Q: What chemical problem does this site on tRNA (cytidine(56)-2'-O)-methyltransferase from Haloarcula marismortui pose for a nanobody?

A: The surface mixes many acidic side chains with aromatic rings and a few basic groups. A binder has to cover the rings while compensating polar groups for the water they lose. All structures and outcomes here are computed, and none comes from a binding measurement.

Q: The target sequence is: MKDSPQVTVLRLGHRPGRDERMTTHVGLTARALGADKVVLANAARNQADTVIDITDRFGGPFDVASTEEPKRLIRDFEGRVVHLTMYGEPVQEVEADVREANTAEPLLVVVGAEKVPFEVYEHADWNVGVTNQPHSEVASLAVFLDRLFEGRELDREWENPDRVVVPQETGKRVVDPDEE

The starting nanobody is: DVQLVESGGGLVQAGGSLRLSCAASGFTGSIIREYWGRQAPGKGREWVSGINVRRGRTAYASSVKGRFTISRDNAKNTLYLQMNNLKPEDTALYYCAKVYVGFDGSGRIHLGRYWGQGTQVTVSS

Predicted structure:
């Protein structure tokens, strides 16, 4: 979010043929709900390109990067690390702590994969559950980001869009701000 | 058995200092985070200060920044809270907590949180 320390989302892993939709949705959710950056696996190049294309068309700022060494990124991150996992502490019990830390330091929000290495749990400053029930990593990310930003992300203004969705009660309207 | 025992509370005048201790026993493996919380009469629990065990990073609630210092002694397995320039609004039951990660009996990831019974801090005006 503008005027606050950076929030970066990292998705662990990417399985071609299995994770395409999930990886894309993580990237788009991170963008739409107030994160500044997403880091994806190098194997997710097509998904990264989709998020970049959406950012170009609907505005930014939003950064997309990739890594081959997500565990090293976690270990070396210059800030606080939140790992979203159903095994974690309930989000409602820790969100104030996380929010306070993010007023002074960058945040890395880690999501995915099917099997998470033990050291990811160990290196996280918090392991956080959005409920302690099984569901999708995208749902966990969305709820966590909205609680982190306390809804401010829903009113975010976008820079340099080529397309603007105009809210409607019925139907849909998409405009090019340069032509209208 | 995992046990956390807080000590060092008491009655102190405003502007004074106290040092709280949290002695731990029965912990093994990967303690990942330790913290102090407090609960004033008639209020909910409030996080005060924490330390990430592996990285040594500390954090403080805005209400105590600059006045409180969290630390630990690895040799004694003890967590401390140095409280300076105490105010009447700091009056509360102070408790320590530890968060650990390990495996349960079936080999699955298990995250647990333990806390002590607390030590009373009373700050008179």
């Amino acid at each position: 979010m503008k005027d606050s320390p950076q929030v970066t989302v990292l998705r662990l892993g990417h399985r071609p043929g299995r994770d395409e939709r999930m990886t894309t949705h993580v990237g788009l959710t991170a963008r739409a709900l107030g994160a500044d950056k997403v880091v994806l696996a190098n194997a997710a190049r097509n998904q990264a390109d989709t998020v970049i294309d959406i950012t170009d068309r609907f505005g930014g700022p939003f950064d997309v990067a990739s890594t081959e060494e997500p565990k090293r990124l976690i270990r070396d991150f210059e800030g606080r690390v939140v790992h979203l996992t159903m095994y974690g502490e309930p989000v409602q019990e820790v969100e104030a702590d996380v929010r306070e830390a993010n007023t002074a330091e960058p945040l890395l929000v880690v999501v995915g994969a099917e099997k998470v290495p033990f050291e990811v749990y160990e290196h996280a400053d918090w392991n956080v559950g959005v409920t302690n029930q099984p569901h999708s990593e995208v749902a966990s990310l969305a709820v966590f980001l909205d609680r982190l930003f306390e809804g401010r992300e829903l009113d975010r203004e976008w820079e340099n869009p080529d397309r603007v969705v105009v809210p409607q009660e019925t139907g849909k309207r998409v405009v090019d701000p340069d032509e209208e | 058995d995992v046990q956390l025992v807080e000590s060092g509370g008491g009655l102190v005048q405003a502007g004074g200092s106290l040092r709280l201790s949290c002695a731990a026993s029965g912990f093994t493996g990967s303690i990942i985070r330790e913290y102090w919380g407090r609960q004033a009469p008639g209020k909910g629990r409030e996080w005060v200060s924490g330390i990430n065990v592996r990285r040594g990073r500390t954090a403080y609630a805005s209400s105590v920044k600059g006045r409180f210092t969290i630390s630990r002694d690895n040799a004694k397995n003890t967590l401390y809270l140095q409280m300076n320039n105490l105010k009447p609004e700091d009056t509360a039951l102070y408790y320590c907590a530890k968060v650990y990660v390990g495996f349960d009996g079936s080999g699955r990831i298990h995250l647990g949180r333990y806390w002590g019974q607390g030590t009373q801090v009373t700050v008179s005006s």

Numbering runs sequentially along each chain, with no antibody scheme. What does F103→Y do in the binder's CDR3?

A: F103 rests against the target's F118, and the change leaves predicted binding about the same. Tyrosine keeps that contact, so its hydroxyl seems tolerated without adding much. The starting design remains the current lead.

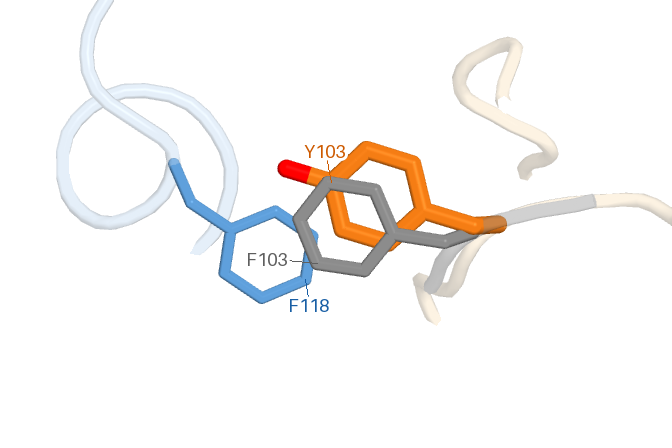
F103→Y beside target F118, with the old side chain gray, the new one orange and target residues blue. The close-ups each come from a single predicted structure, whose polar contacts are dashed; the description keeps to bonds found in a majority of the models.

Q: What about R113→S, also in CDR3?

A: R113 forms salt bridges with the target's E89 and E93. Serine is predicted to weaken binding greatly, and the variant has no reliable pose. A short, neutral side chain presumably cannot replace a charge that reaches two carboxylates.

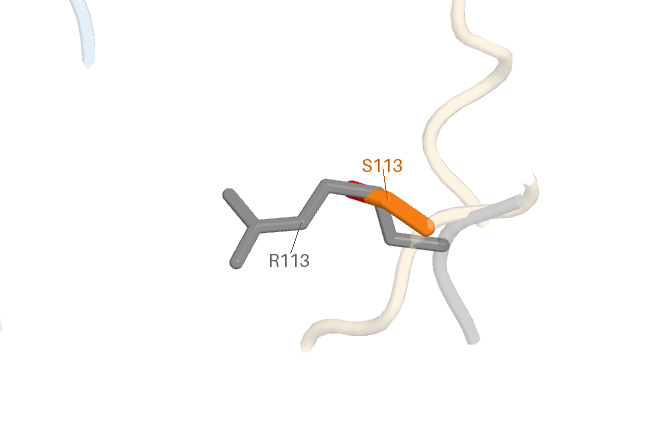
R113→S, with the earlier binder laid onto the new pose.

Q: And R57→S + F103→Y?

A: In CDR2, R57 hydrogen-bonds to the backbone of target F77 and pairs with E105, while F103 touches target F118. The variant comes out far behind in the prediction, with its placement uncertain. Since F103→Y alone is neutral, losing the arginine's contacts is the likely cause in this setting.

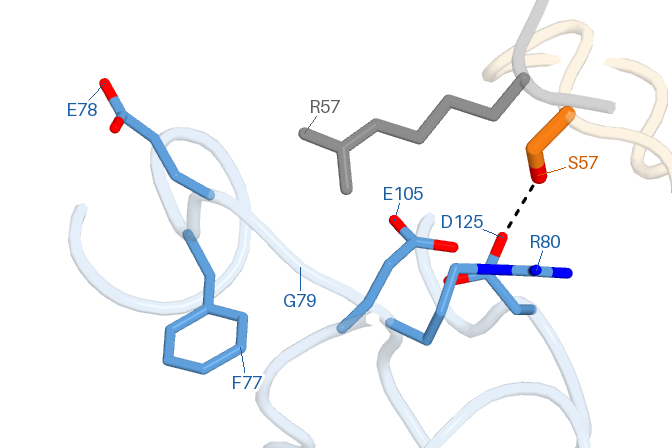
R57→S near target F77, R80 and E105.

Q: How does R55→L fare?

A: This CDR2 arginine also hydrogen-bonds to the backbone of target F77. Leucine brings a large predicted loss. No dependable pose shows its contacts, but its side chain cannot donate that bond, which may be the reason.

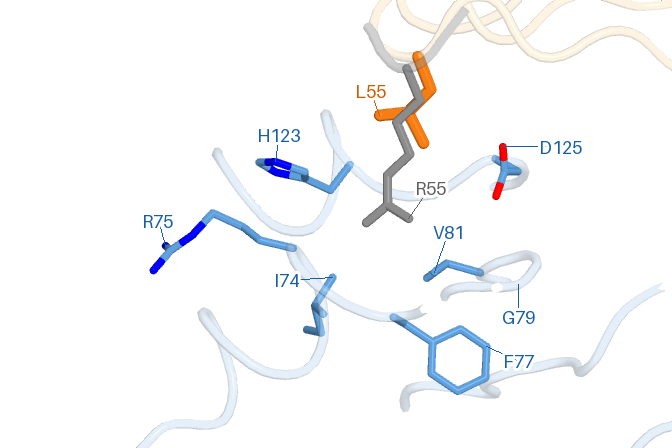
R55→L near target F77, G79, H123 and D125.

Q: What happens with R54→A + F103→Y?

A: R54 in CDR2 lies against the target's E122 and H123, forming a salt bridge with E122, and F103 meets target F118. The pair is predicted to strengthen binding and becomes the current lead. Both new residues keep the packing, and binder A59 and A61 now reach target R80 and E100, respectively.

Comparison with F103→Y alone points to the alanine. Less bulk may let the binder settle better, outweighing the lost salt bridge and a closer approach of binder R55 to the like-charged target R80.

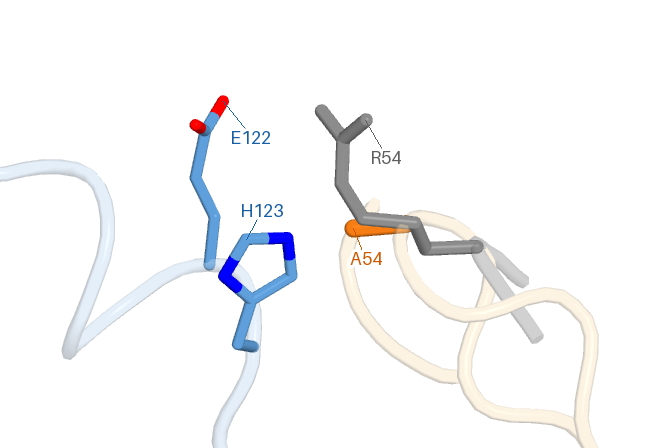
R54→A beside target E122 and H123.

Q: On that lead, what does R33→K do?

A: R33 in CDR1 pairs with target E89, bonds to the D125 backbone and lies against D125 and W126. The lysine variant is predicted to bind more weakly. It retains the D125 contacts but loses E89 and W126, suggesting that arginine's reach and flat guanidinium group matter beyond its charge.

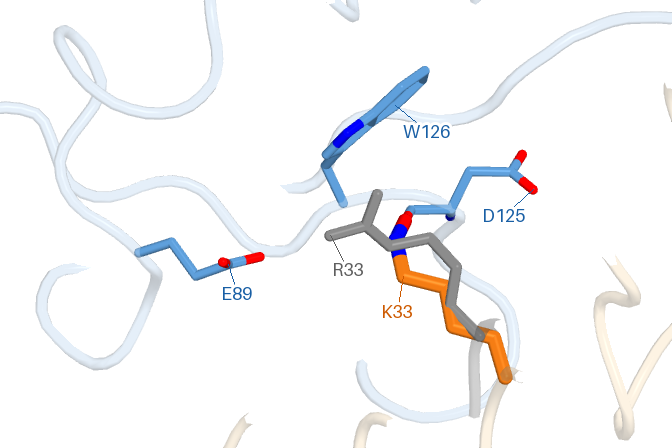
R33→K with target E89, D125 and W126.

Q: And V99→N in CDR3?

A: V99 only grazes target E89. Asparagine is predicted to impair binding. It makes equally little contact, but binder R33 loses its E89 salt bridge and its packing on target W126, so the valine may help position that arginine.

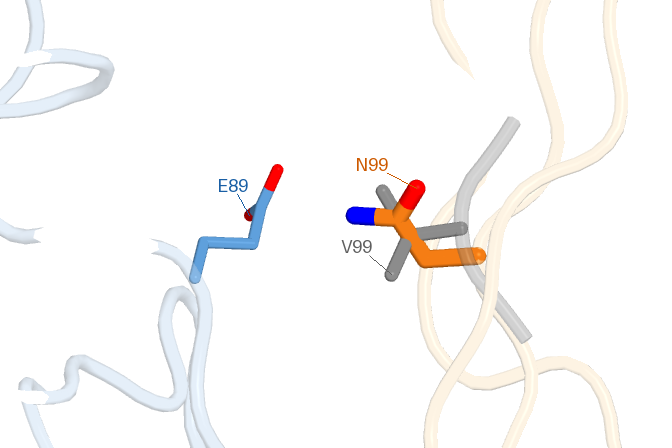
V99→N beside target E89.

Q: What about R113→Y?

A: The arginine still bridges the target's E89 and E93. Tyrosine gives a large predicted loss, and the binder cannot be placed reliably. Neither a small polar residue nor a large aromatic one substitutes, which suggests that positive charge is what counts.

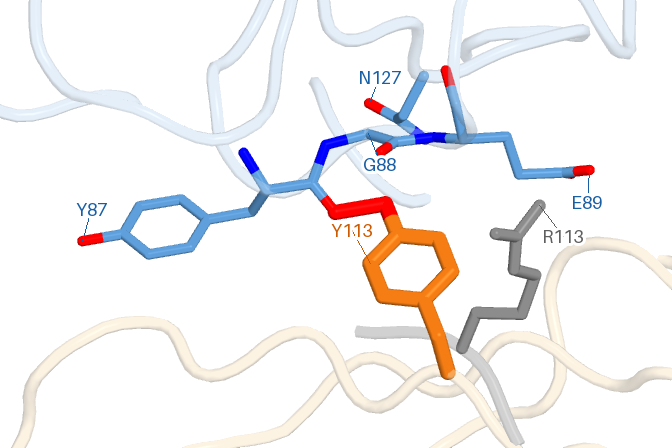
R113→Y near target Y87, G88, E89 and N127, with the earlier binder laid onto the new pose.

Q: How does A54→R + Y103→L compare?

A: A54 touches the target's E122 and H123, and Y103 its F118. This variant comes out behind in the prediction. Leucine still meets F118 and arginine regains the E122 salt bridge, but the contacts of binder A59 and A61 disappear. That fits a preference for a small residue at 54, although the two changes cannot be separated here.

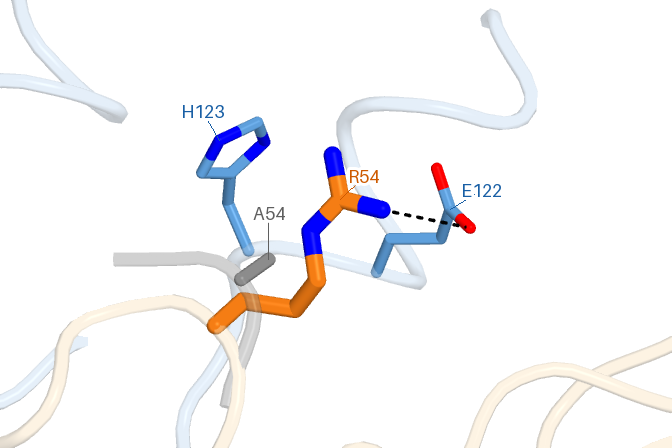
A54→R beside target E122 and H123.

Q: What does T58→P do in CDR2?

A: T58 makes a backbone hydrogen bond to target R80. Proline is predicted to improve binding greatly, and this variant becomes the current lead. P58 itself hardly touches R80, whose hydrogen bond passes to the backbone of binder R57. Binder N52 also trades bonds to target D125 and the H123 backbone for one to the E122 backbone. Proline restricts backbone rotation, so it may favor a loop shape that suits its neighbours.

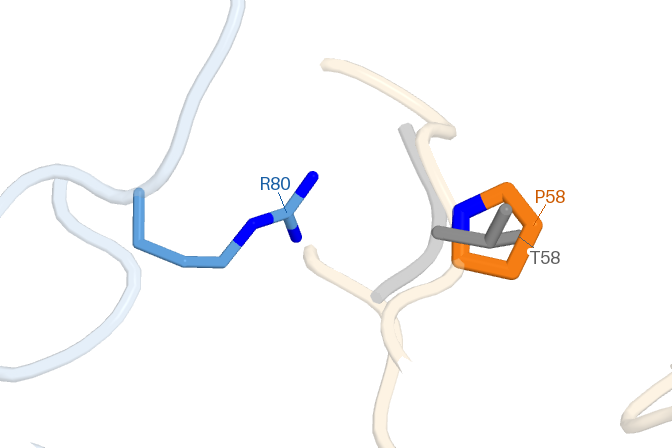
T58→P beside target R80.

Q: And G102→I in CDR3?

A: G102 lightly brushes target F118. Predicted binding is essentially unchanged, so the current lead keeps glycine. Isoleucine finds no stable partner, and shifts elsewhere may cancel: binder L111 gains contact with target Y121, for example, while binder Y103 loses F118.

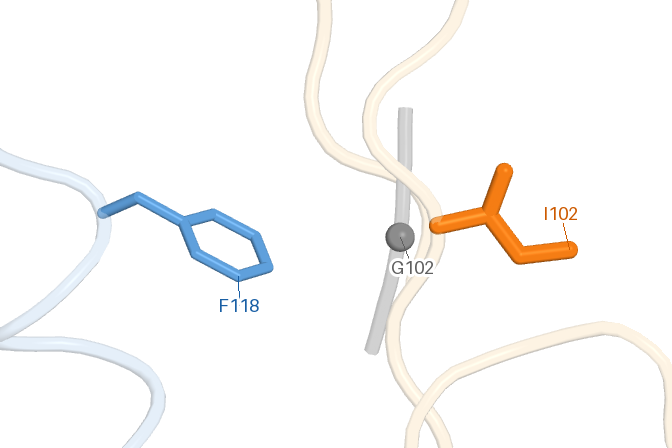
G102→I near target F118.

Q: What about N52→I in CDR2?

A: N52 hydrogen-bonds to the backbone of target E122 and A124 and rests against H123. Isoleucine is predicted to weaken binding sharply. It lies against target D125 instead, and binder R33 loses its bond to that residue's backbone. A nonpolar side chain probably leaves the polar groups here unsatisfied.

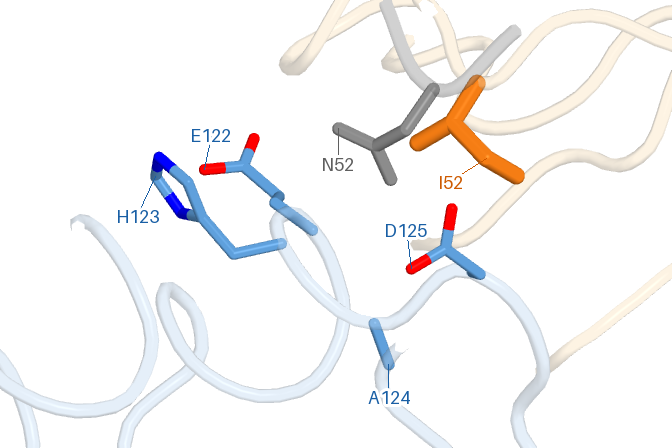
N52→I with target E122, H123, A124 and D125.

Q: How does R57→S fare on the current lead?

A: Here R57 holds target R80 through its backbone. The serine variant is predicted to bind more tightly and becomes the current lead. It keeps that bond and adds one from its hydroxyl to R80.

The same change accompanies a large predicted loss before A54 and P58 are present, when arginine engages target F77 and E105. With those contacts already gone, replacing it probably costs little.

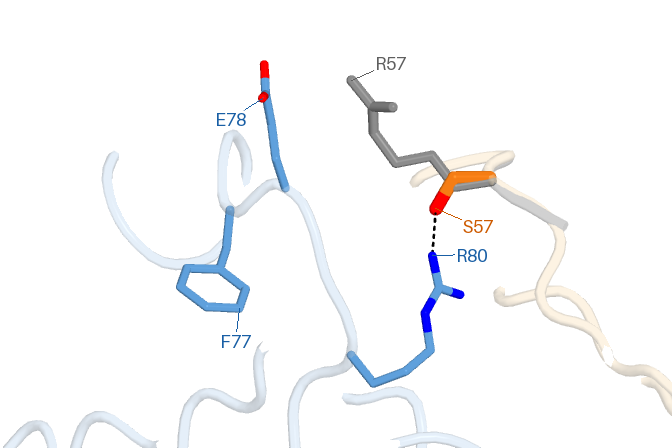
R57→S near target F77, E78 and R80.

Q: What does S30→R do in CDR1?

A: S30 makes only glancing contact with the target's F118 and E122. Arginine comes out slightly behind in the prediction, although it packs against E122 and forms a salt bridge with it. The contacts do not explain this small loss.

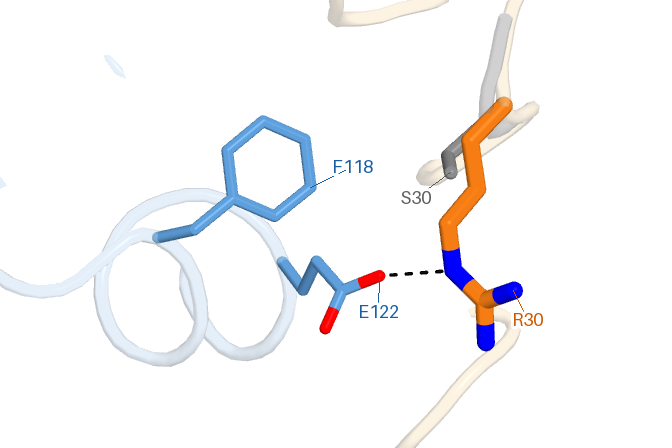
S30→R near target F118 and E122.

Q: And R108→F in CDR3?

A: R108 scarcely reaches target Y87. Phenylalanine is predicted to impair binding, despite settling against that ring. The new contact does not account for this, though losing a positive charge near an acidic surface might.

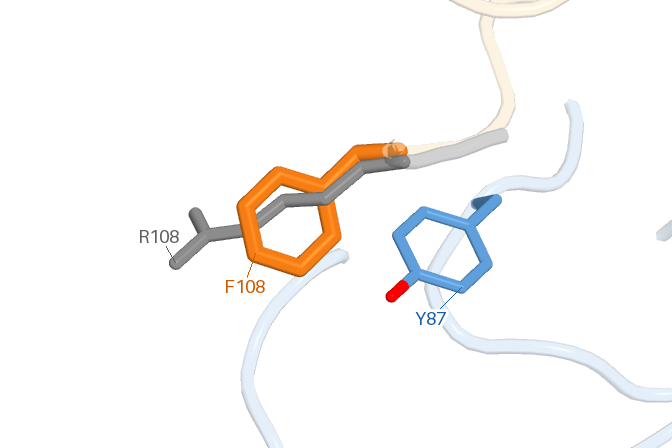
R108→F beside target Y87.

Q: Which design ranks best overall?

A: The one carrying R54→A + R57→S + T58→P + F103→Y, which comes out far ahead of the start in the prediction and has a confidently modelled interface.

Its sequence is: DVQLVESGGGLVQAGGSLRLSCAASGFTGSIIREYWGRQAPGKGREWVSGINVARGSPAYASSVKGRFTISRDNAKNTLYLQMNNLKPEDTALYYCAKVYVGYDGSGRIHLGRYWGQGTQVTVSS

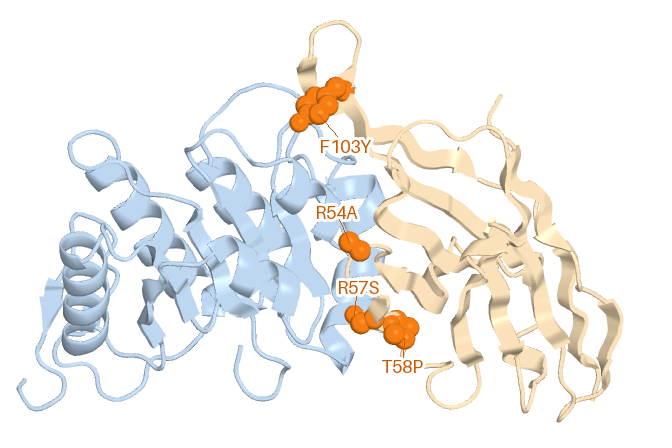
The whole final complex, with the target pale blue, the binder pale orange and side chains that differ from the start as orange spheres.

Q: What does this target want from a binder?

A: The predictions favor arginine at particular binder positions: 113 for target E89 and E93, 33 for E89, D125 and W126, and 55 for the F77 and G79 backbone and D125. In CDR2 they also favor asparagine at 52 to bond with the target backbone, a small residue at 54, proline at 58 and, with those in place, serine at 57 facing target R80.

In the model, binder V101, Y103, I109 and L111 cover the target's aromatic patch of Y87, F118 and Y121, with phenylalanine or tyrosine acceptable at 103. Framework W47 lies against target D97, E100, A101 and W126, though no variant tests it.

The predictions argue against hydrophobic replacements at binder positions 52, 55 and 108, lysine at 33, asparagine in place of V99, and removing the charge at 113. An extra salt bridge or ring contact does not by itself ensure a predicted gain, so each change is best judged together with its neighbours.